Scientist: The target is phosphate propanoyltransferase from Bacillota, possibly just one domain of it: MNNKIIIETSARHIHLRQADLETLFGEGYELTKKKDLSQPGQFACVEKVKVVGPRGEKAMSVLGPVRDYTQIELALTDARSLGLEAPVRGSGDLAGSGACKLVGPKGEVELTEGVIAAKRHIHFSPEDAEAMGIKDRQIVKVEVETNGRSLVFGDVMCRVKDTYATFMHIDTDESNAAGGPKEGTIIVD

The starting minibinder is: GEAEERFMAGLNGEEKEIVRAMLPMARASAEVEGPAFDINKFMEMFREDEPPKLLRILEEIWNAQ

Colleague: All the structures and binding changes here are computed predictions, not measurements.

Scientist: The first mutant combines E14K, M25I and F46Y in the binder. On helix 2, E14 has no lasting contact and M25 rests against target F25 and E47; on helix 3, F46 lies against target V46 and K48. Is this likely to strengthen binding?

Colleague: Yes, likely by a lot, and it becomes the baseline. K14 hydrogen-bonds to the backbone of target K34, while I25 keeps only the E47 contact. Y46 retains the ring's packing and adds a hydrogen bond to the target V46 backbone. Binder E48 also gains a salt bridge to target R12. The added polar contacts may explain the gain, but no single mutation can be credited.

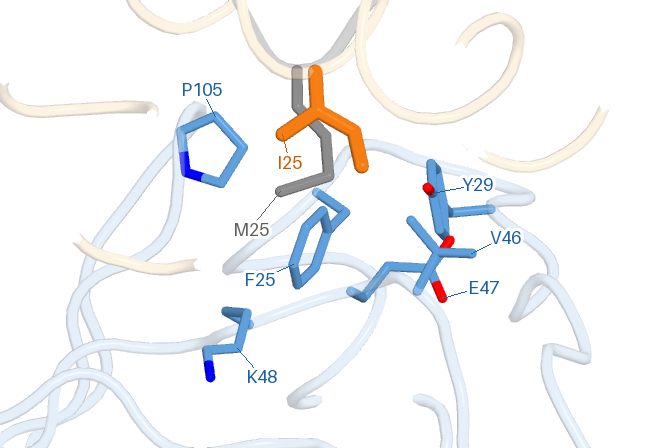
Binder M25I, old side chain gray and new orange, with target residues including F25 and E47 in blue. Only one of the repeated predictions is pictured each time, with dashes for its possible hydrogen bonds; the text counts only contacts that most of the models share.

Scientist: Binder M45, on helix 3, makes a backbone hydrogen bond to target K48 and touches K50 and A59. How would you describe the impact of M45F?

Colleague: Strongly negative, most likely. No reliable bound arrangement emerges. A rigid ring may not fit where flexible methionine lies against the target's strands.

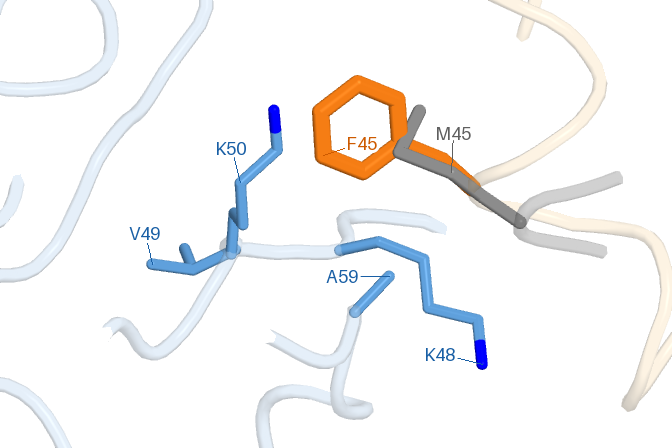
M45F with target K48, K50 and A59.

Scientist: Take M22A, I25F and Y46K. Binder M22 grazes target V46, I25 touches E47, and Y46 holds V46 and K48. Where does this mutant stand against the baseline?

Colleague: Far behind in predicted binding, with no dependable placement on the target. Losing tyrosine's ring and putting a positive charge beside target K48 could be costly, though the other mutations may contribute.

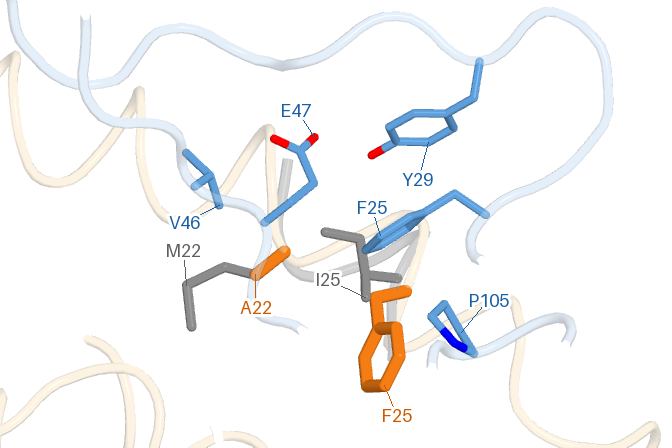
I25F and M22A laid onto the earlier design's pose, near target F25, V46 and E47.

Scientist: I25M and Y46F restore the starting residues at the contacts with target E47, V46 and K48, while S29E replaces a helix 2 serine that brushes target P105. Is binding impaired?

Colleague: Yes, severely, by prediction, and the binder's position becomes uncertain. Phenylalanine lacks tyrosine's hydrogen-bonding hydroxyl. Still, the starting design docks with M25 and F46, so the new glutamate may share the blame.

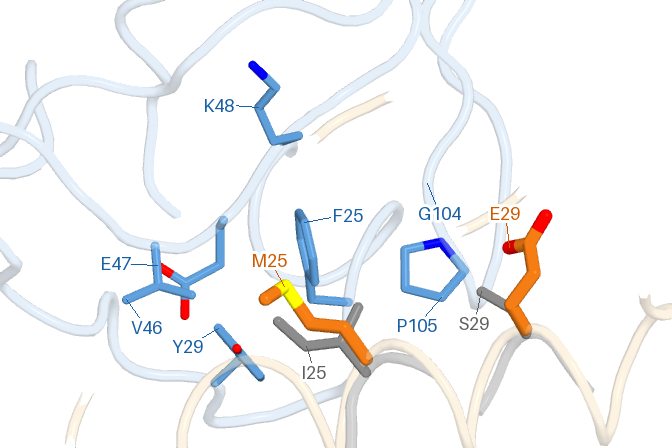
I25M and S29E laid onto the earlier design's pose, near target F25, E47 and P105.

Scientist: Now A21N, M45S and E50A. Binder A21, on helix 2, nestles against target T32 and V46; M45 lies along K48, K50 and A59; and loop residue E50 pairs with K34. Should this count as a gain-of-binding mutant?

Colleague: No, it's predicted to lose heavily, and no convincing complex forms. Crowding at position 21, reduced packing at 45 and a missing charge at 50 are all plausible causes.

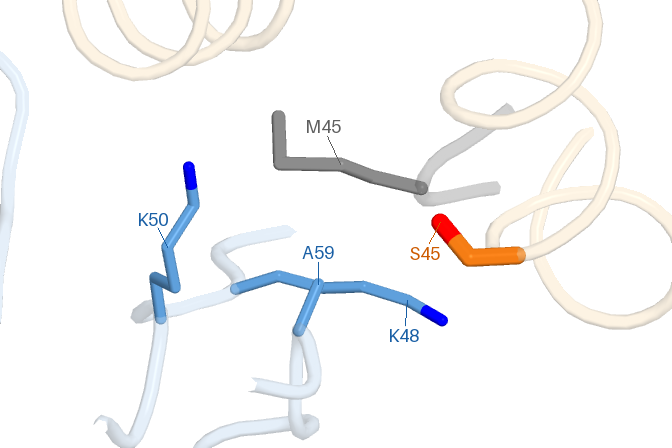
M45S with target K48, K50 and A59.

Scientist: Binder A28, on helix 2, touches only target K106. Is A28M likely to strengthen binding?

Colleague: Yes, likely, and it's carried forward. M28 reaches target F25, Y29 and P105 as well as K106, although binder M45 loses touch with target K50. The longer nonpolar side chain probably covers an aromatic and proline surface that alanine leaves largely exposed.

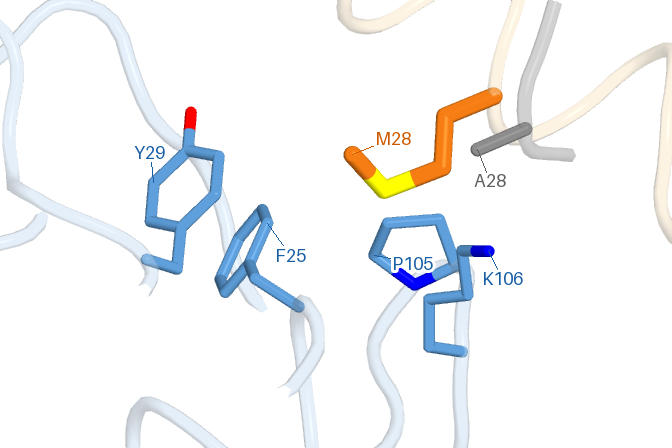
A28M with target F25, Y29, P105 and K106.

Scientist: How would you describe the impact of E2P, R6A and S29E? Binder E2 and R6, on helix 1, have no persistent target contacts, and S29 just skims target P105.

Colleague: Negative, most likely. P2 and A6 stay out of contact. E29 presses against target P105, while its neighbor M28 loses target F25 and Y29. The glutamate may disturb that patch, though the helix 1 mutations could act indirectly.

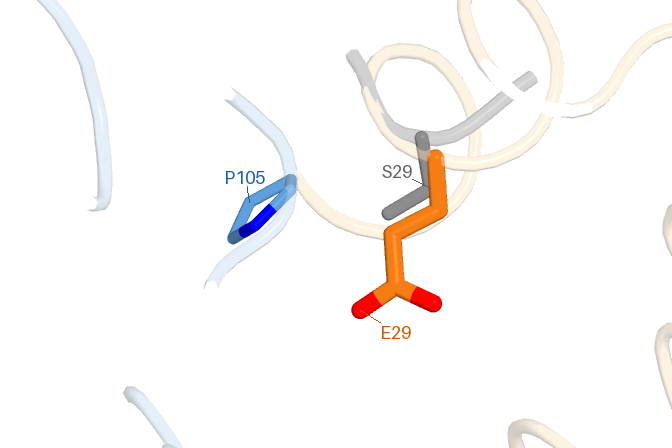
S29E beside target P105.

Scientist: And with S29E alone, replacing that light touch on target P105, where does the mutant stand?

Colleague: Behind the baseline in the predictions, so this mutation is enough to cause a loss. E29 again packs against P105. Holding a carboxylate against nonpolar proline may cost more in lost hydration than the contact repays.

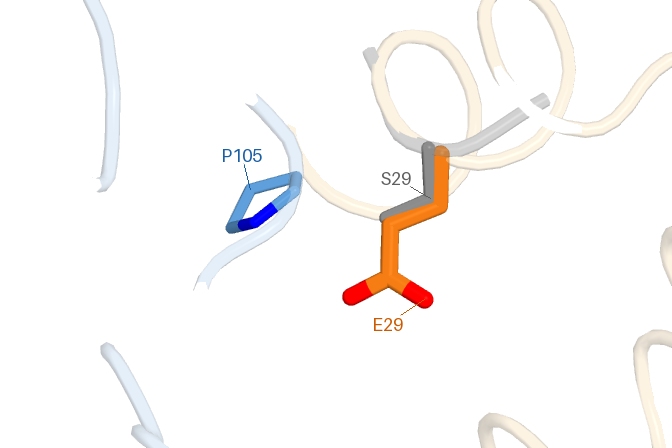
S29E, as a single mutation, beside target P105.

Scientist: Consider K14R, E48F and D49E. Binder K14 bonds to the target K34 backbone. In the loop, E48 pairs with target R12 and K58, and D49 pairs with K48 and hydrogen-bonds to S61. Is binding impaired?

Colleague: Yes, the expected loss is large. Neither R14 nor F48 holds a contact, and binder M28 loses target Y29. E49 keeps aspartate's partners and adds a salt bridge to target K34, but that apparently can't offset the losses, including the salt bridges at position 48.

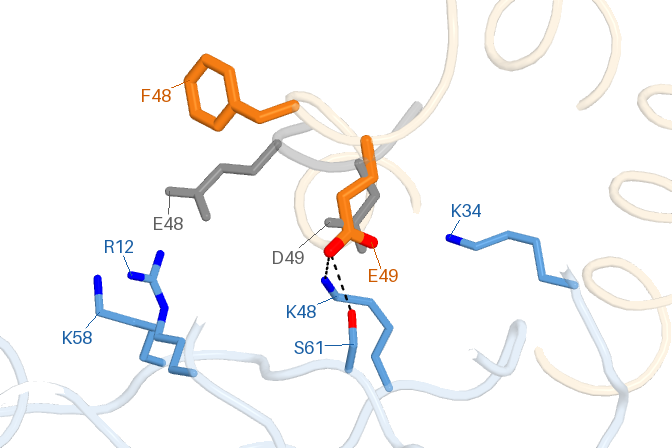
D49E and E48F with target R12, K34, K48, K58 and S61.

Scientist: Binder M45 now touches target A59 and keeps its backbone bond to K48. Is M45H a gain-of-binding mutation?

Colleague: No, predicted binding drops sharply. H45 makes the same contacts, so they don't explain the drop. Since phenylalanine also fares badly, I suspect the site prefers a flexible nonpolar chain to a ring.

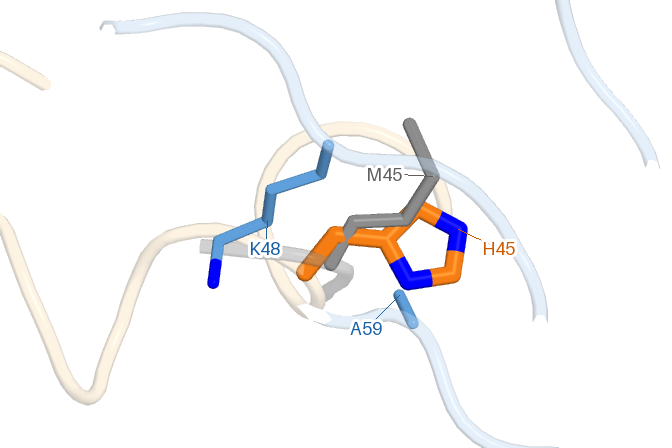
M45H with target K48 and A59.

Scientist: Are A21T, I25V and M45L likely to strengthen binding? Binder A21 sits against target T32 and V46, I25 against E47, and M45 against K48 and A59.

Colleague: No, they probably weaken it greatly, leaving no trustworthy docking position. Threonine adds bulk, valine shortens the reach and leucine introduces a branch. Together these modest changes may spoil a close fit.

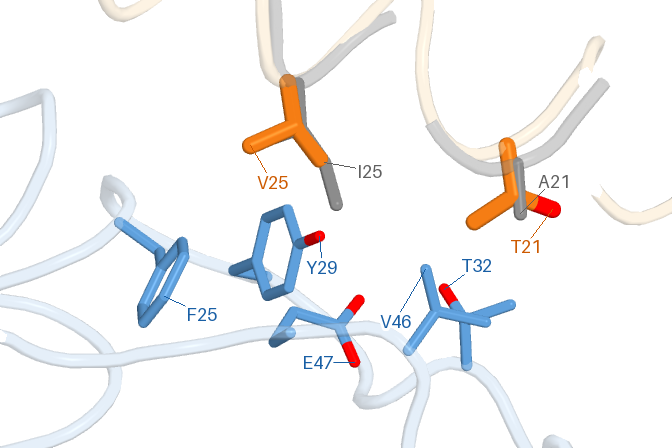
A21T and I25V with target T32, V46 and E47.

Scientist: What's the impact of I18T, A21V and D49E? Binder I18, on helix 2, leans on target K34, A21 on T32 and V46, and D49 engages K48 and S61.

Colleague: Very negative, most likely. V21 and E49 keep the same partners, but T18 only grazes target V46. Binder K14 loses its hydrogen bond, and M28 loses target F25 and Y29. Losses at both ends of helix 2 suggest it shifts, perhaps through less packing at 18 or more bulk at 21.

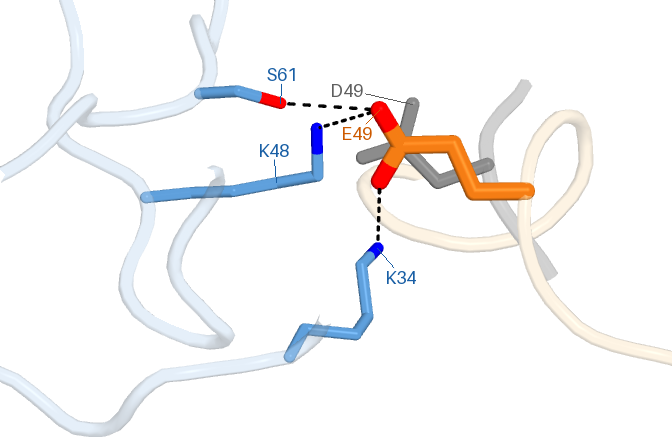
D49E with target K34, K48 and S61.

Scientist: A3V is on helix 1, P24K on helix 2 and P51D in the loop. None of the old residues holds a target contact. Where does this mutant stand?

Colleague: Ahead in predicted binding, and it becomes the baseline. K24 lies against target Y29, while V3 and D51 make no lasting contact. Binder E31 gains a salt bridge to target K106, I18 packs against target V46, and M45 against K48, though K14's hydrogen bond goes. Lysine's long chain suits an aromatic surface, and removing proline may steady the helix, but neither effect is isolated.

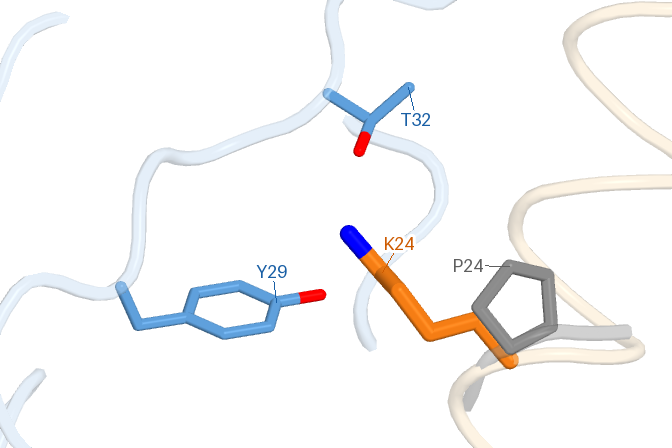
P24K with target Y29 and T32.

Scientist: Is binding impaired by K24M, E48K and D49Y? Binder K24 touches target Y29, E48 pairs with R12, and D49 engages K48 and S61.

Colleague: Yes, badly, in the model, which finds no secure placement. The loop loses two negative charges and gains a positive one facing a basic patch. That seems a likelier cause than K24M.

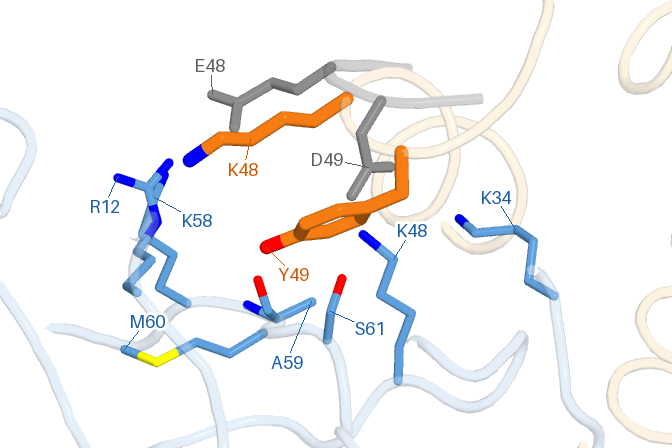
D49Y and E48K laid onto the earlier design's pose, near target R12, K48 and S61.

Scientist: Take I25M, M28A and N40R. Binder I25 touches target E47, M28 covers F25, Y29, P105 and K106, and N40, on helix 3, has no regular partner. Is this a gain-of-binding mutant?

Colleague: No, a large loss is predicted. M25 regains target F25, but A28 touches only P105, and R40 finds no partner. Uncovering that patch probably matters, given the gain from A28M alone.

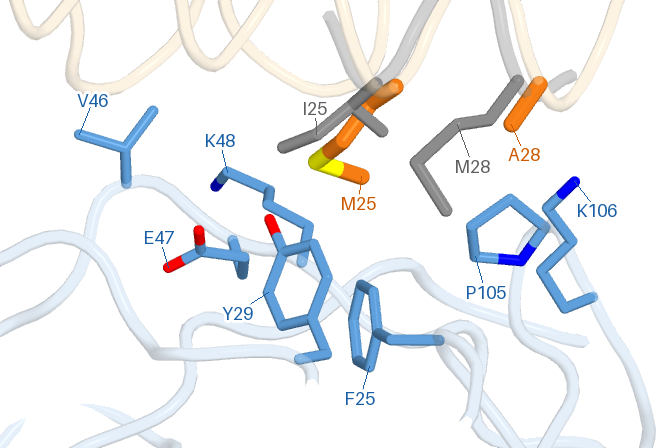
I25M and M28A with target F25, Y29, E47, P105 and K106.

Scientist: Are M22W, E48Q and D49N likely to strengthen binding? Binder M22 brushes target V46, E48 pairs with R12, and D49 engages K48 and S61.

Colleague: No, they probably weaken it substantially. Q48 and N49 barely reach target R12 and K48, suggesting that similar shapes can't replace the charges. W22 packs against target V46, but binder Y46 loses its hold there, perhaps crowded out. Binder M28 also loses target F25.

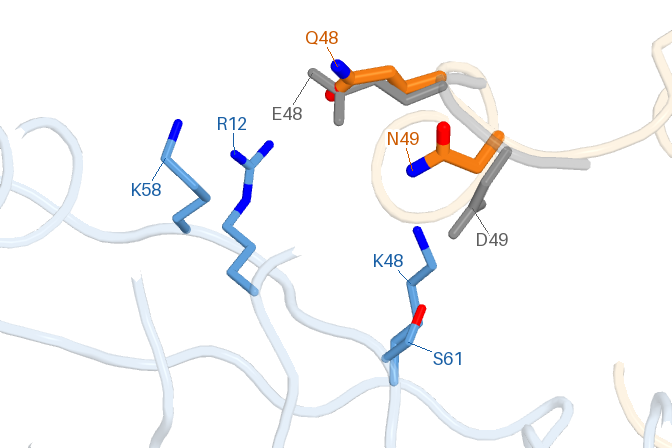
D49N and E48Q with target R12, K48, K58 and S61.

Scientist: Which design is best overall?

Colleague: The one carrying A3V, E14K, P24K, M25I, A28M, F46Y and P51D. It has a confidently modelled interface and is predicted to bind far better than the start: GEVEERFMAGLNGKEKEIVRAMLKIARMSAEVEGPAFDINKFMEMYREDEDPKLLRILEEIWNAQ

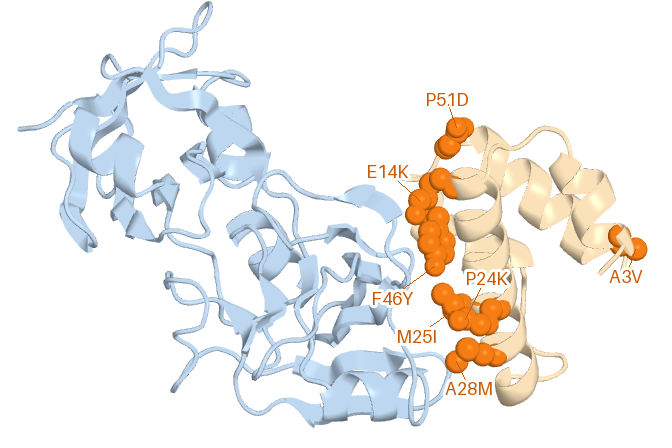
The final complex, target pale blue and binder pale orange, with side chains that differ from the start as orange spheres.

Scientist: So what does this target want from a binder?

Colleague: The predictions favor close packing along helix 2: I18 against target K34 and V46, small A21 against T32 and V46, K24 against Y29, I25 against E47, and long, nonpolar M28 across F25, Y29, P105 and K106. On helix 3, they favor flexible M45 by target K48 and A59, and Y46 packing on target V46 and bonding to its backbone. Acidic binder residues E31, E48, D49 and E50 meet target K106, R12, K48 and K34, respectively.

The clearest single-mutation lessons are to keep methionine at binder position 28, avoid phenylalanine or histidine at 45, and avoid glutamate at 29. More tentatively, since the evidence comes from combined mutations, the predictions disfavor enlarging A21, replacing Y46 or removing the loop's negative charges.